Engineer: The target is a DUF982 domain-containing protein from Mesorhizobium: MNDKMFPRPIRLKFAPERERVVRSAWEGLECLGDWPAGQGRQYRAALRSCRDALDGWTPAEKAMRAMIDAAREARILQ

The starting antibody Fv, numbered sequentially along each chain (H: heavy, L: light), is: VH: QVQLVQSGAEVKKPGSSVKVSCKASGYTFRRLEISWVRQAPGQGLEYLGYILIVVGDTNYNEKFKGRVTITADKSTSTAYMELSSLRSEDTAVYYCARSHYGSEESVGFAVWGQGTMVTVSS VL: DVVMTQSPLSLPVTLGQPASISCRSSQSLPQSLDGSRLNWFQQRPGQSPRRLIYKVSNRSSGVPDRFSGSGSGTDFTLKISRVEAEDVGVYYCMQIDHDPATFGQGTKLEIK

Co-folded model of the target and the binder:
Amino acid sequence: MNDKMFPRPIRLKFAPERERVVRSAWEGLECLGDWPAGQGRQYRAALRSCRDALDGWTPAEKAMRAMIDAAREARILQ
Amino acid sequence: QVQLVQSGAEVKKPGSSVKVSCKASGYTFRRLEISWVRQAPGQGLEYLGYILIVVGDTNYNEKFKGRVTITADKSTSTAYMELSSLRSEDTAVYYCARSHYGSEESVGFAVWGQGTMVTVSS
Amino acid sequence: DVVMTQSPLSLPVTLGQPASISCRSSQSLPQSLDGSRLNWFQQRPGQSPRRLIYKVSNRSSGVPDRFSGSGSGTDFTLKISRVEAEDVGVYYCMQIDHDPATFGQGTKLEIK
Repeated sequence: MNDKMFPRPIRLKFAPERERVVRSAWEGLECLGDWPAGQGRQYRAALRSCRDALDGWTPAEKAMRAMIDAAREARILQ
Repeated sequence: QVQLVQSGAEVKKPGSSVKVSCKASGYTFRRLEISWVRQAPGQGLEYLGYILIVVGDTNYNEKFKGRVTITADKSTSTAYMELSSLRSEDTAVYYCARSHYGSEESVGFAVWGQGTMVTVSS
Repeated sequence: DVVMTQSPLSLPVTLGQPASISCRSSQSLPQSLDGSRLNWFQQRPGQSPRRLIYKVSNRSSGVPDRFSGSGSGTDFTLKISRVEAEDVGVYYCMQIDHDPATFGQGTKLEIK
């Protein structure tokens, strides 16, 4: 399995006591599997972008940016 | 080395349901995306949908939405496709295929199951 | 849904002659890195589909070099430079760029 590393890690705070560092498209998909309720348009875009990055279709940077947008939408970025 | 092995042929009555299995071997199952495709006798290939196993996310061809359900059991490395309210036009061979993830050749259905004939007759 | 239209639907060919199959999509298949996610499959009678070409022009492992794919946007082509008896079967194009994935109707290749 060829994971696709992000250019830099993303820090997510799912709860006051639970933080995750996401370093790759695969780790992104794993986090999206436990995503907060109210999954919107940016959640769906991140899911597709991580899937496409693992397939070699798009650059990992695009998946990283999509994950950032989804995290912002869910208010868990940083 | 990588295989998708499907369950055997089925004969069903109209109005019933069928559930076809697809067992994956030679893979880390949770890393897979499994798609389902059917082919009526003498006809072309028709896409049903997929499951992205790590997330459990499914996407169905809208033609079959409401009648098709795709699931996976990680403990047995097996994906399932269930089609309900069967009609005679659902008579077809049903295939599973690995659709994404993996090697440079992983894009676009490189590995297929052997197919499962489902016959719907009264 | 993106409709994939193949032509011809029936293709009788003399052994040793070239064959060409067209596939047209109802929407442009976008490119970002390696081309569109447009595949070609061969299906021999009684068998599962076999992938010949992925991402427009890449031959799958074990596929003879007499098979080639080309195209972009909405127009794609599969070519067989010299048809052999083993090439008899039905050929399908498939797009995966838009959900849901869709196939062309198939082109039945037969030897005259």

Analyst: Every structure and outcome here reflects a computer prediction, not a laboratory measurement.

Engineer: What happens with H:V55F and L:D97F together?

Analyst: The calculation strongly disfavors them. Originally, H:Val55 in CDR-H2 rests against target Leu47, and L:Asp97 in CDR-L3 against target Trp57. With both phenylalanines, the antibody cannot be placed reliably. Crowding is plausible, but neither substitution can be singled out. The starting sequence remains the working design.

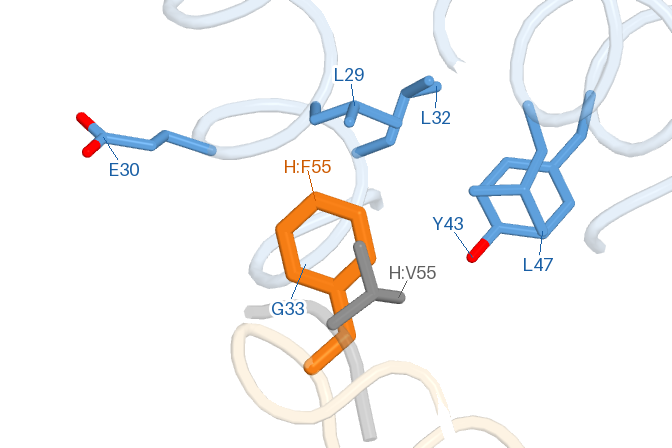
H:V55F is overlaid on the earlier pose near target Leu29, Tyr43 and Leu47, with the old side chain gray, the new orange and target residues blue. Each close-up shows one of several predicted models, with close polar atoms joined by dashes; the text follows the consensus of the predictions, so the two can differ.

Engineer: How about L:D34G in CDR-L1?

Analyst: It ranks higher and enters the working design. The aspartate only grazes target Gly56, and glycine makes no lasting contact, but neighboring L:Leu33 gains a hydrogen bond between its backbone and that of target Trp57. Glycine's flexibility may let the loop settle closer.

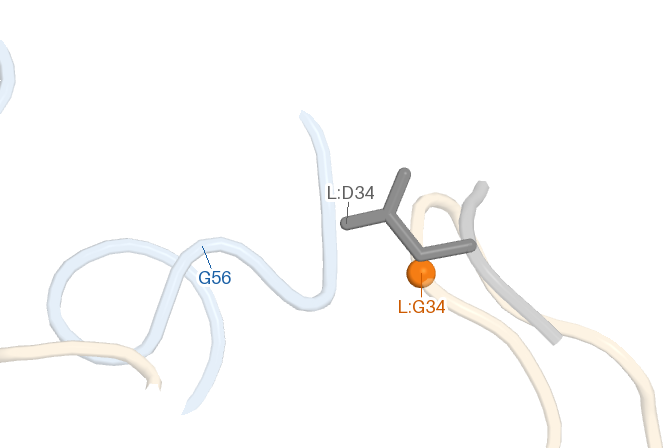
L:D34G is shown beside target Gly56.

Engineer: What does H:R31V do in CDR-H1?

Analyst: It is predicted to weaken binding, so arginine stays. The long arginine lies against target Met1 and Trp26, whereas valine reaches only Trp26. The shorter side chain probably covers too little of this patch.

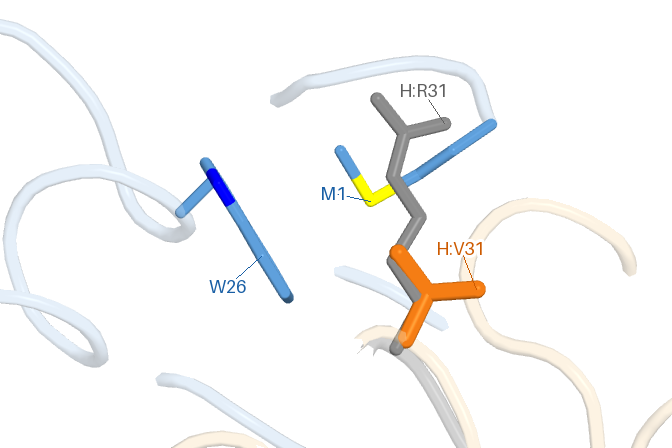
H:R31V appears with target Met1 and Trp26.

Engineer: And H:G102P with L:R37Y?

Analyst: That candidate ranks far lower and is dropped. In CDR-L1, tyrosine keeps the contact with target Trp57 and hydrogen-bonds to the target Asp55 backbone, but forfeits arginine's salt bridge to target Asp52. In CDR-H3, proline meets target Asn2 and Asp3, where glycine makes only glancing contacts. Salt bridges to target Arg44 and Arg48 also vanish, as does the L:Leu33 backbone bond. The new contacts apparently cannot repay these losses.

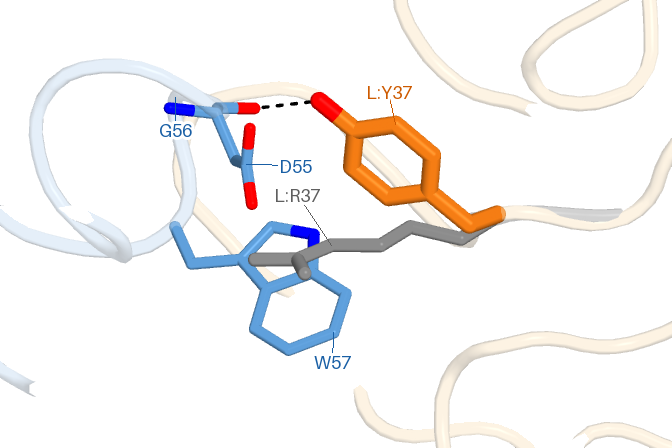
L:R37Y is shown near target Asp55, Gly56 and Trp57, with the old binder overlaid on the new pose.

Engineer: How do H:V54T and H:V107L fare?

Analyst: They are disfavored and left out. H:Val54 in CDR-H2 touches target Trp26, Leu29 and Glu30. Threonine, similar in size but polar, loses Leu29, so its hydroxyl may suit this largely hydrophobic patch poorly. In CDR-H3, leucine meets target Asp55 as valine does, though it could still share the blame.

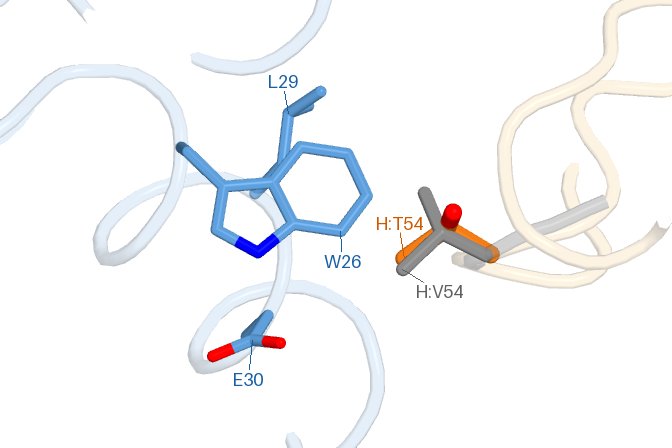
H:V54T is drawn with target Trp26, Leu29 and Glu30.

Engineer: What about H:D57F plus H:Y101I?

Analyst: The pair is predicted to strengthen binding, and both carry forward. In CDR-H2, phenylalanine gives up aspartate's salt bridge to target Arg44 but lies against that arginine and target Leu47. In CDR-H3, H:Tyr101 has no stable partner in the working design, while isoleucine nestles against target Trp26, Arg51 and Leu54. Added nonpolar packing seems to outweigh losing both the bridge and the H:Val107 contact with target Asp55.

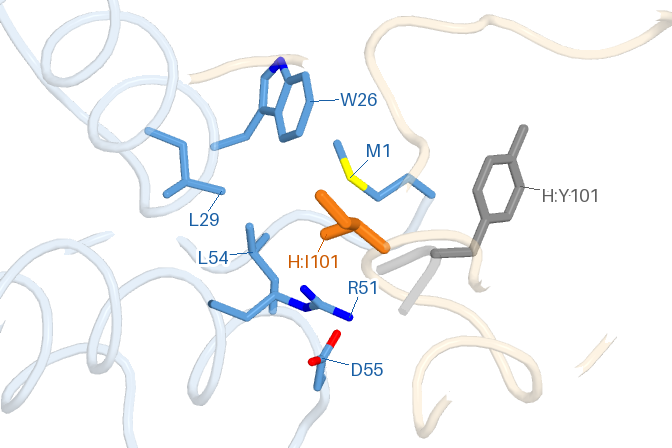
H:Y101I appears among target Trp26, Leu29, Arg51 and Leu54.

Engineer: What comes of L:S32T in CDR-L1?

Analyst: The ranking is essentially unchanged, and serine stays. Serine touches target Trp57 and threonine does not hold that contact, suggesting that it contributes little here.

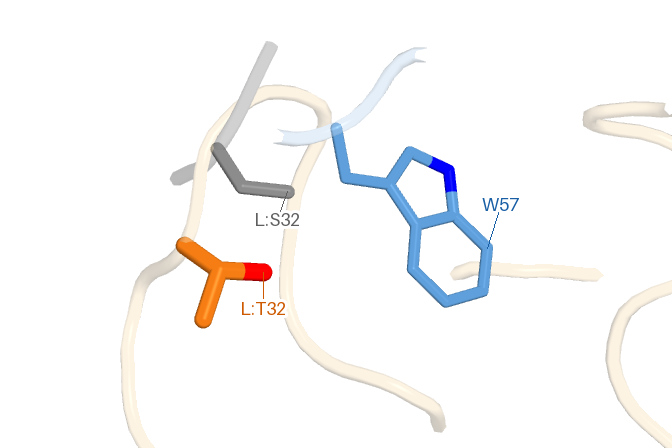
L:S32T is shown next to target Trp57.

Engineer: And H:V55A with H:S106G?

Analyst: They rank about level with the working design and are not adopted. Alanine only skims target Leu29, Gly33 and Leu47, which valine sits against, and glycine in CDR-H3 loses serine's hydrogen bond to target Asp55. The contacts do not explain why these losses are tolerated.

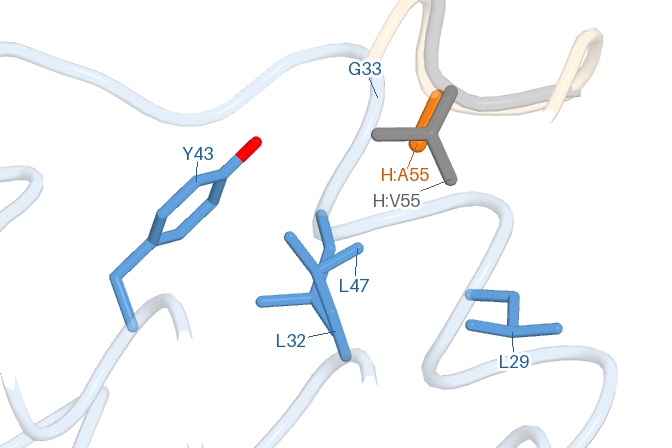
H:V55A is drawn near target Leu29, Gly33 and Leu47.

Engineer: How does H:R31W with L:R37D compare?

Analyst: It is predicted to diminish binding sharply and is discarded. Tryptophan preserves the contacts with target Met1 and Trp26. L:Asp37, however, loses both target Asp52 and Trp57, and H:Val54 slips off target Leu29 and Glu30, although L:Asp99 gains a salt bridge to target Arg44. Reversing a charge that faces an acid is the likelier cause, but it is not tested alone.

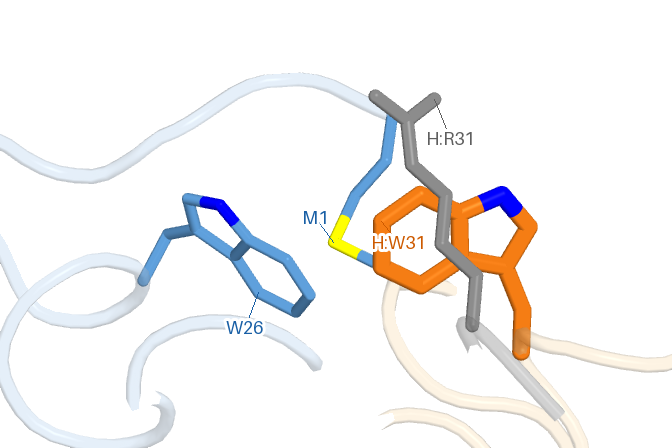
H:R31W appears beside target Met1 and Trp26.

Engineer: What about H:R30E and H:V107L?

Analyst: This candidate ranks lower, so neither is kept. H:Arg30 in CDR-H1 forms a salt bridge with target Glu30, and glutamate puts two negative charges together instead, which probably repel. Leucine also loses valine's faint contact with target Trp57. A new hydrogen bond from H:Tyr50 to target Arg51 appears insufficient to compensate.

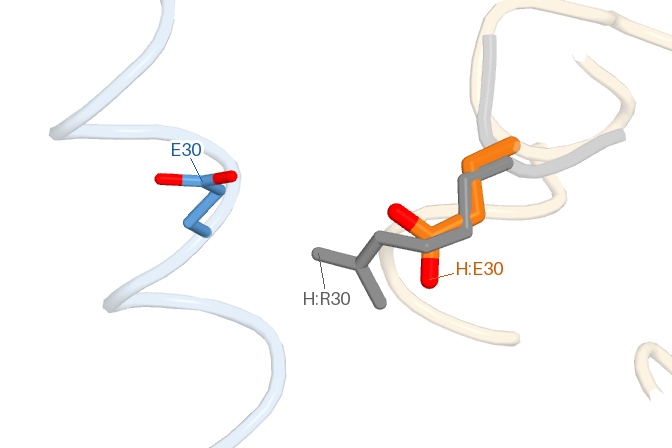
H:R30E is shown with target Glu30.

Engineer: Suppose H:V55A is paired with H:H100N?

Analyst: The calculation favors that, and both join the working design. Alanine again loosens contact with target Leu29, Gly33 and Leu47. In CDR-H3, histidine has no consistent partner, while asparagine brushes target Arg51 and Asp55. The earlier neutral pairing of H:V55A points tentatively toward asparagine, but such light contacts hardly explain the gain.

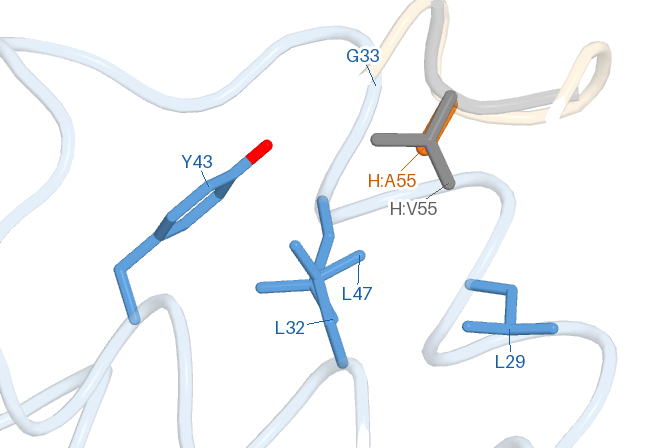
H:V55A appears with target Leu29, Gly33, Tyr43 and Leu47.

Engineer: What follows from H:F57N and H:E104Y?

Analyst: Predicted binding weakens, and the working design stands. H:Phe57 now lies against target Tyr43 and Leu47, whereas asparagine retains only Leu47. In CDR-H3, tyrosine trades glutamate's slight touch on target Asp55 for packing against target Gly56. Losing the ring beside target Tyr43 may cost more than that adds.

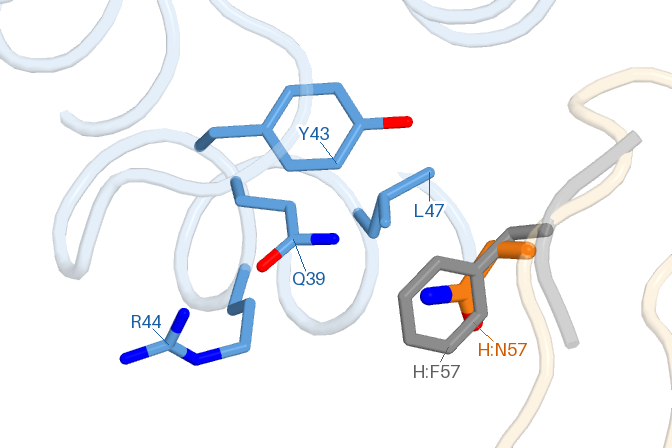
H:F57N is drawn with target Tyr43, Arg44 and Leu47.

Engineer: And H:L52W, H:G102L and L:R37D together?

Analyst: They are heavily disfavored and set aside. Beforehand, H:Leu52 in CDR-H2 skirts target Leu29, Leu47 and Arg51, the H:Gly102 backbone hydrogen-bonds to target Asp55, and L:Arg37 engages target Asp52 and Trp57. Afterward, no trustworthy arrangement emerges, so new contacts cannot be read. Added bulk and charge reversal are both plausible causes.

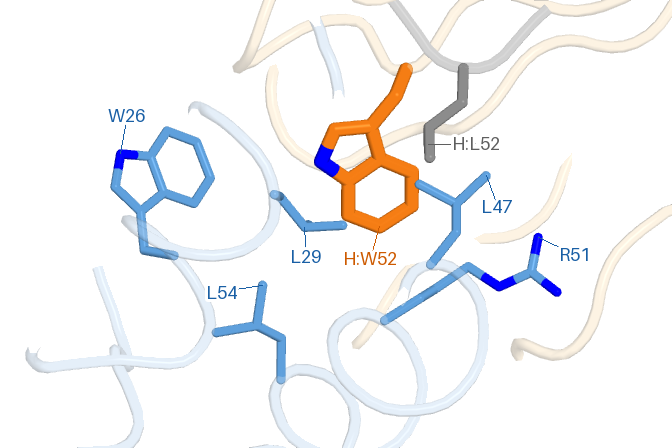
H:L52W is shown among target Trp26, Leu29, Leu47 and Arg51.

Engineer: How do H:R30Y, L:R37V and L:D97E fare?

Analyst: They rank lower and are not retained. Both arginine salt bridges, to target Glu30 and Asp52, disappear. Tyrosine leans on target Trp26 instead, valine scarcely reaches target Arg48, and target Trp57 loses its contacts with L:Arg37 and L:Ser32. A new salt bridge from L:Glu97 to target Arg48 and added CDR-H3 contacts may soften the loss.

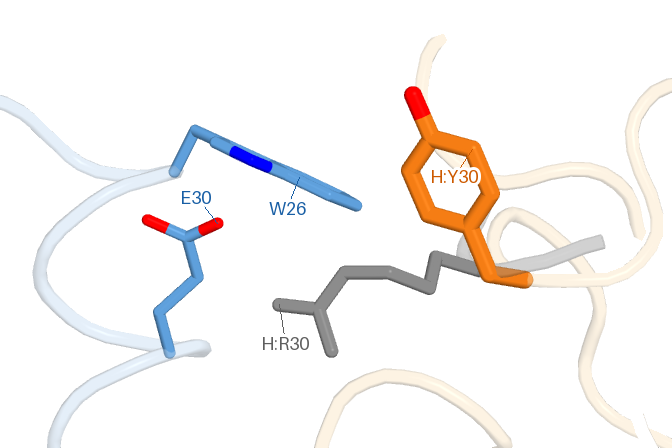
H:R30Y appears near target Trp26 and Glu30.

Engineer: What about H:L52I with L:D97L?

Analyst: They are predicted to boost binding, and both are adopted. Isoleucine, which branches closer to the backbone, turns a marginal contact with target Arg51 into packing. Neither L:Asp97 nor L:Leu97 holds the target steadily. Elsewhere, H:Gly102 and L:Ser32 gain hydrogen bonds to the target backbone at Asn2 and Trp57 respectively, H:Val107 regains target Asp55, and H:Ile101 leaves target Trp26. Either substitution might be helping the loops reseat.

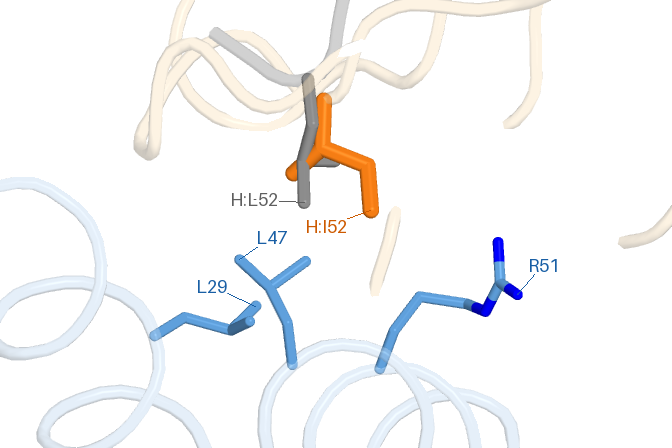
H:L52I is drawn beside target Leu29, Leu47 and Arg51.

Engineer: And L:L33M, L:S36T and L:I96Y?

Analyst: This candidate is favored and becomes the working design. In CDR-L3, tyrosine rests against target Trp57, which isoleucine hardly reaches. In CDR-L1, methionine keeps leucine's packing along target Trp57, Thr58 and Pro59 without its backbone hydrogen bond, while threonine, like serine, just grazes that tryptophan. H:Asn59 also gains a hydrogen bond to target Arg44. Aromatic packing could explain the gain, but the three substitutions are not separated.

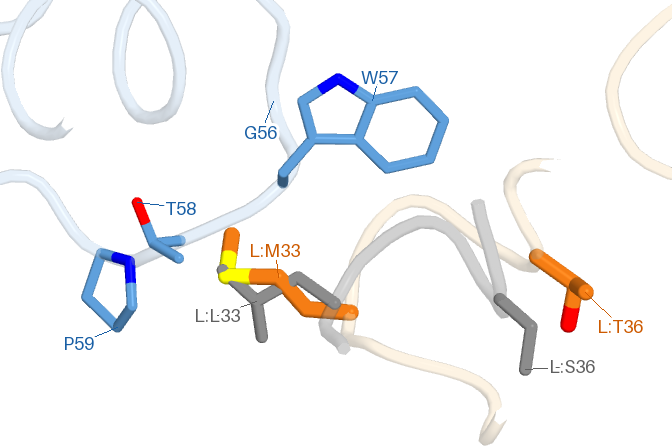
L:L33M and L:S36T are shown with target Gly56, Trp57, Thr58 and Pro59.

Engineer: Which design ranks highest overall?

Analyst: That one, far above the start. It carries H:L52I, H:V55A, H:D57F, H:H100N, H:Y101I, L:L33M, L:D34G, L:S36T, L:I96Y and L:D97L: VH: QVQLVQSGAEVKKPGSSVKVSCKASGYTFRRLEISWVRQAPGQGLEYLGYIIIVAGFTNYNEKFKGRVTITADKSTSTAYMELSSLRSEDTAVYYCARSNIGSEESVGFAVWGQGTMVTVSS VL: DVVMTQSPLSLPVTLGQPASISCRSSQSLPQSMGGTRLNWFQQRPGQSPRRLIYKVSNRSSGVPDRFSGSGSGTDFTLKISRVEAEDVGVYYCMQYLHDPATFGQGTKLEIK

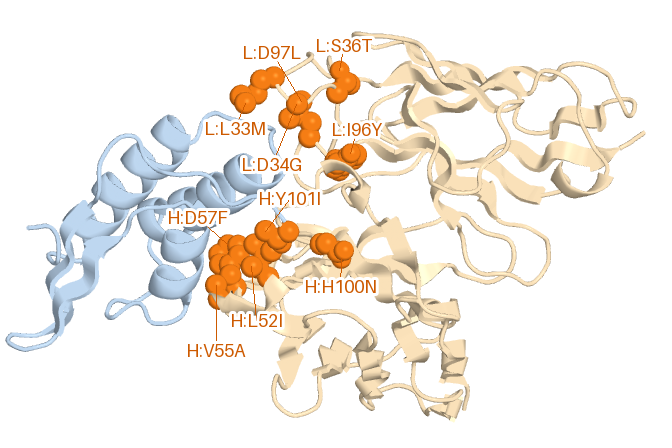
The final complex shows the target in pale blue and the binder in pale orange, with side chains that differ from the start as orange spheres.

Engineer: What does this target want from a binder?

Analyst: The predictions favor matched charges along the target's helices: H:Arg30 opposite target Glu30, L:Arg37 opposite target Asp52, and the never-varied H:Glu33 opposite target Arg51.

Around these, they favor nonpolar packing: branched H:Ile52, H:Val54 and H:Ile101 across target Trp26, Leu29, Arg51 and Leu54, and aromatic H:Phe57 against target Tyr43, Arg44 and Leu47. The long H:Arg31 covers target Met1 and Trp26. On the target's loop, Trp57 is surrounded by L:Met33, L:Arg37 and L:Tyr96, with flexible L:Gly34 bonding to the backbone of target Gly56.

They argue against shortening H:Arg31 to valine or replacing H:Arg30 or L:Arg37. Bulky residues in place of H:Ile52, H:Ala55 or H:Gly102, and polar ones in place of H:Val54 or H:Phe57, also look risky. Except for H:R31V, those warnings rest on combined substitutions, so individual blame remains an inference.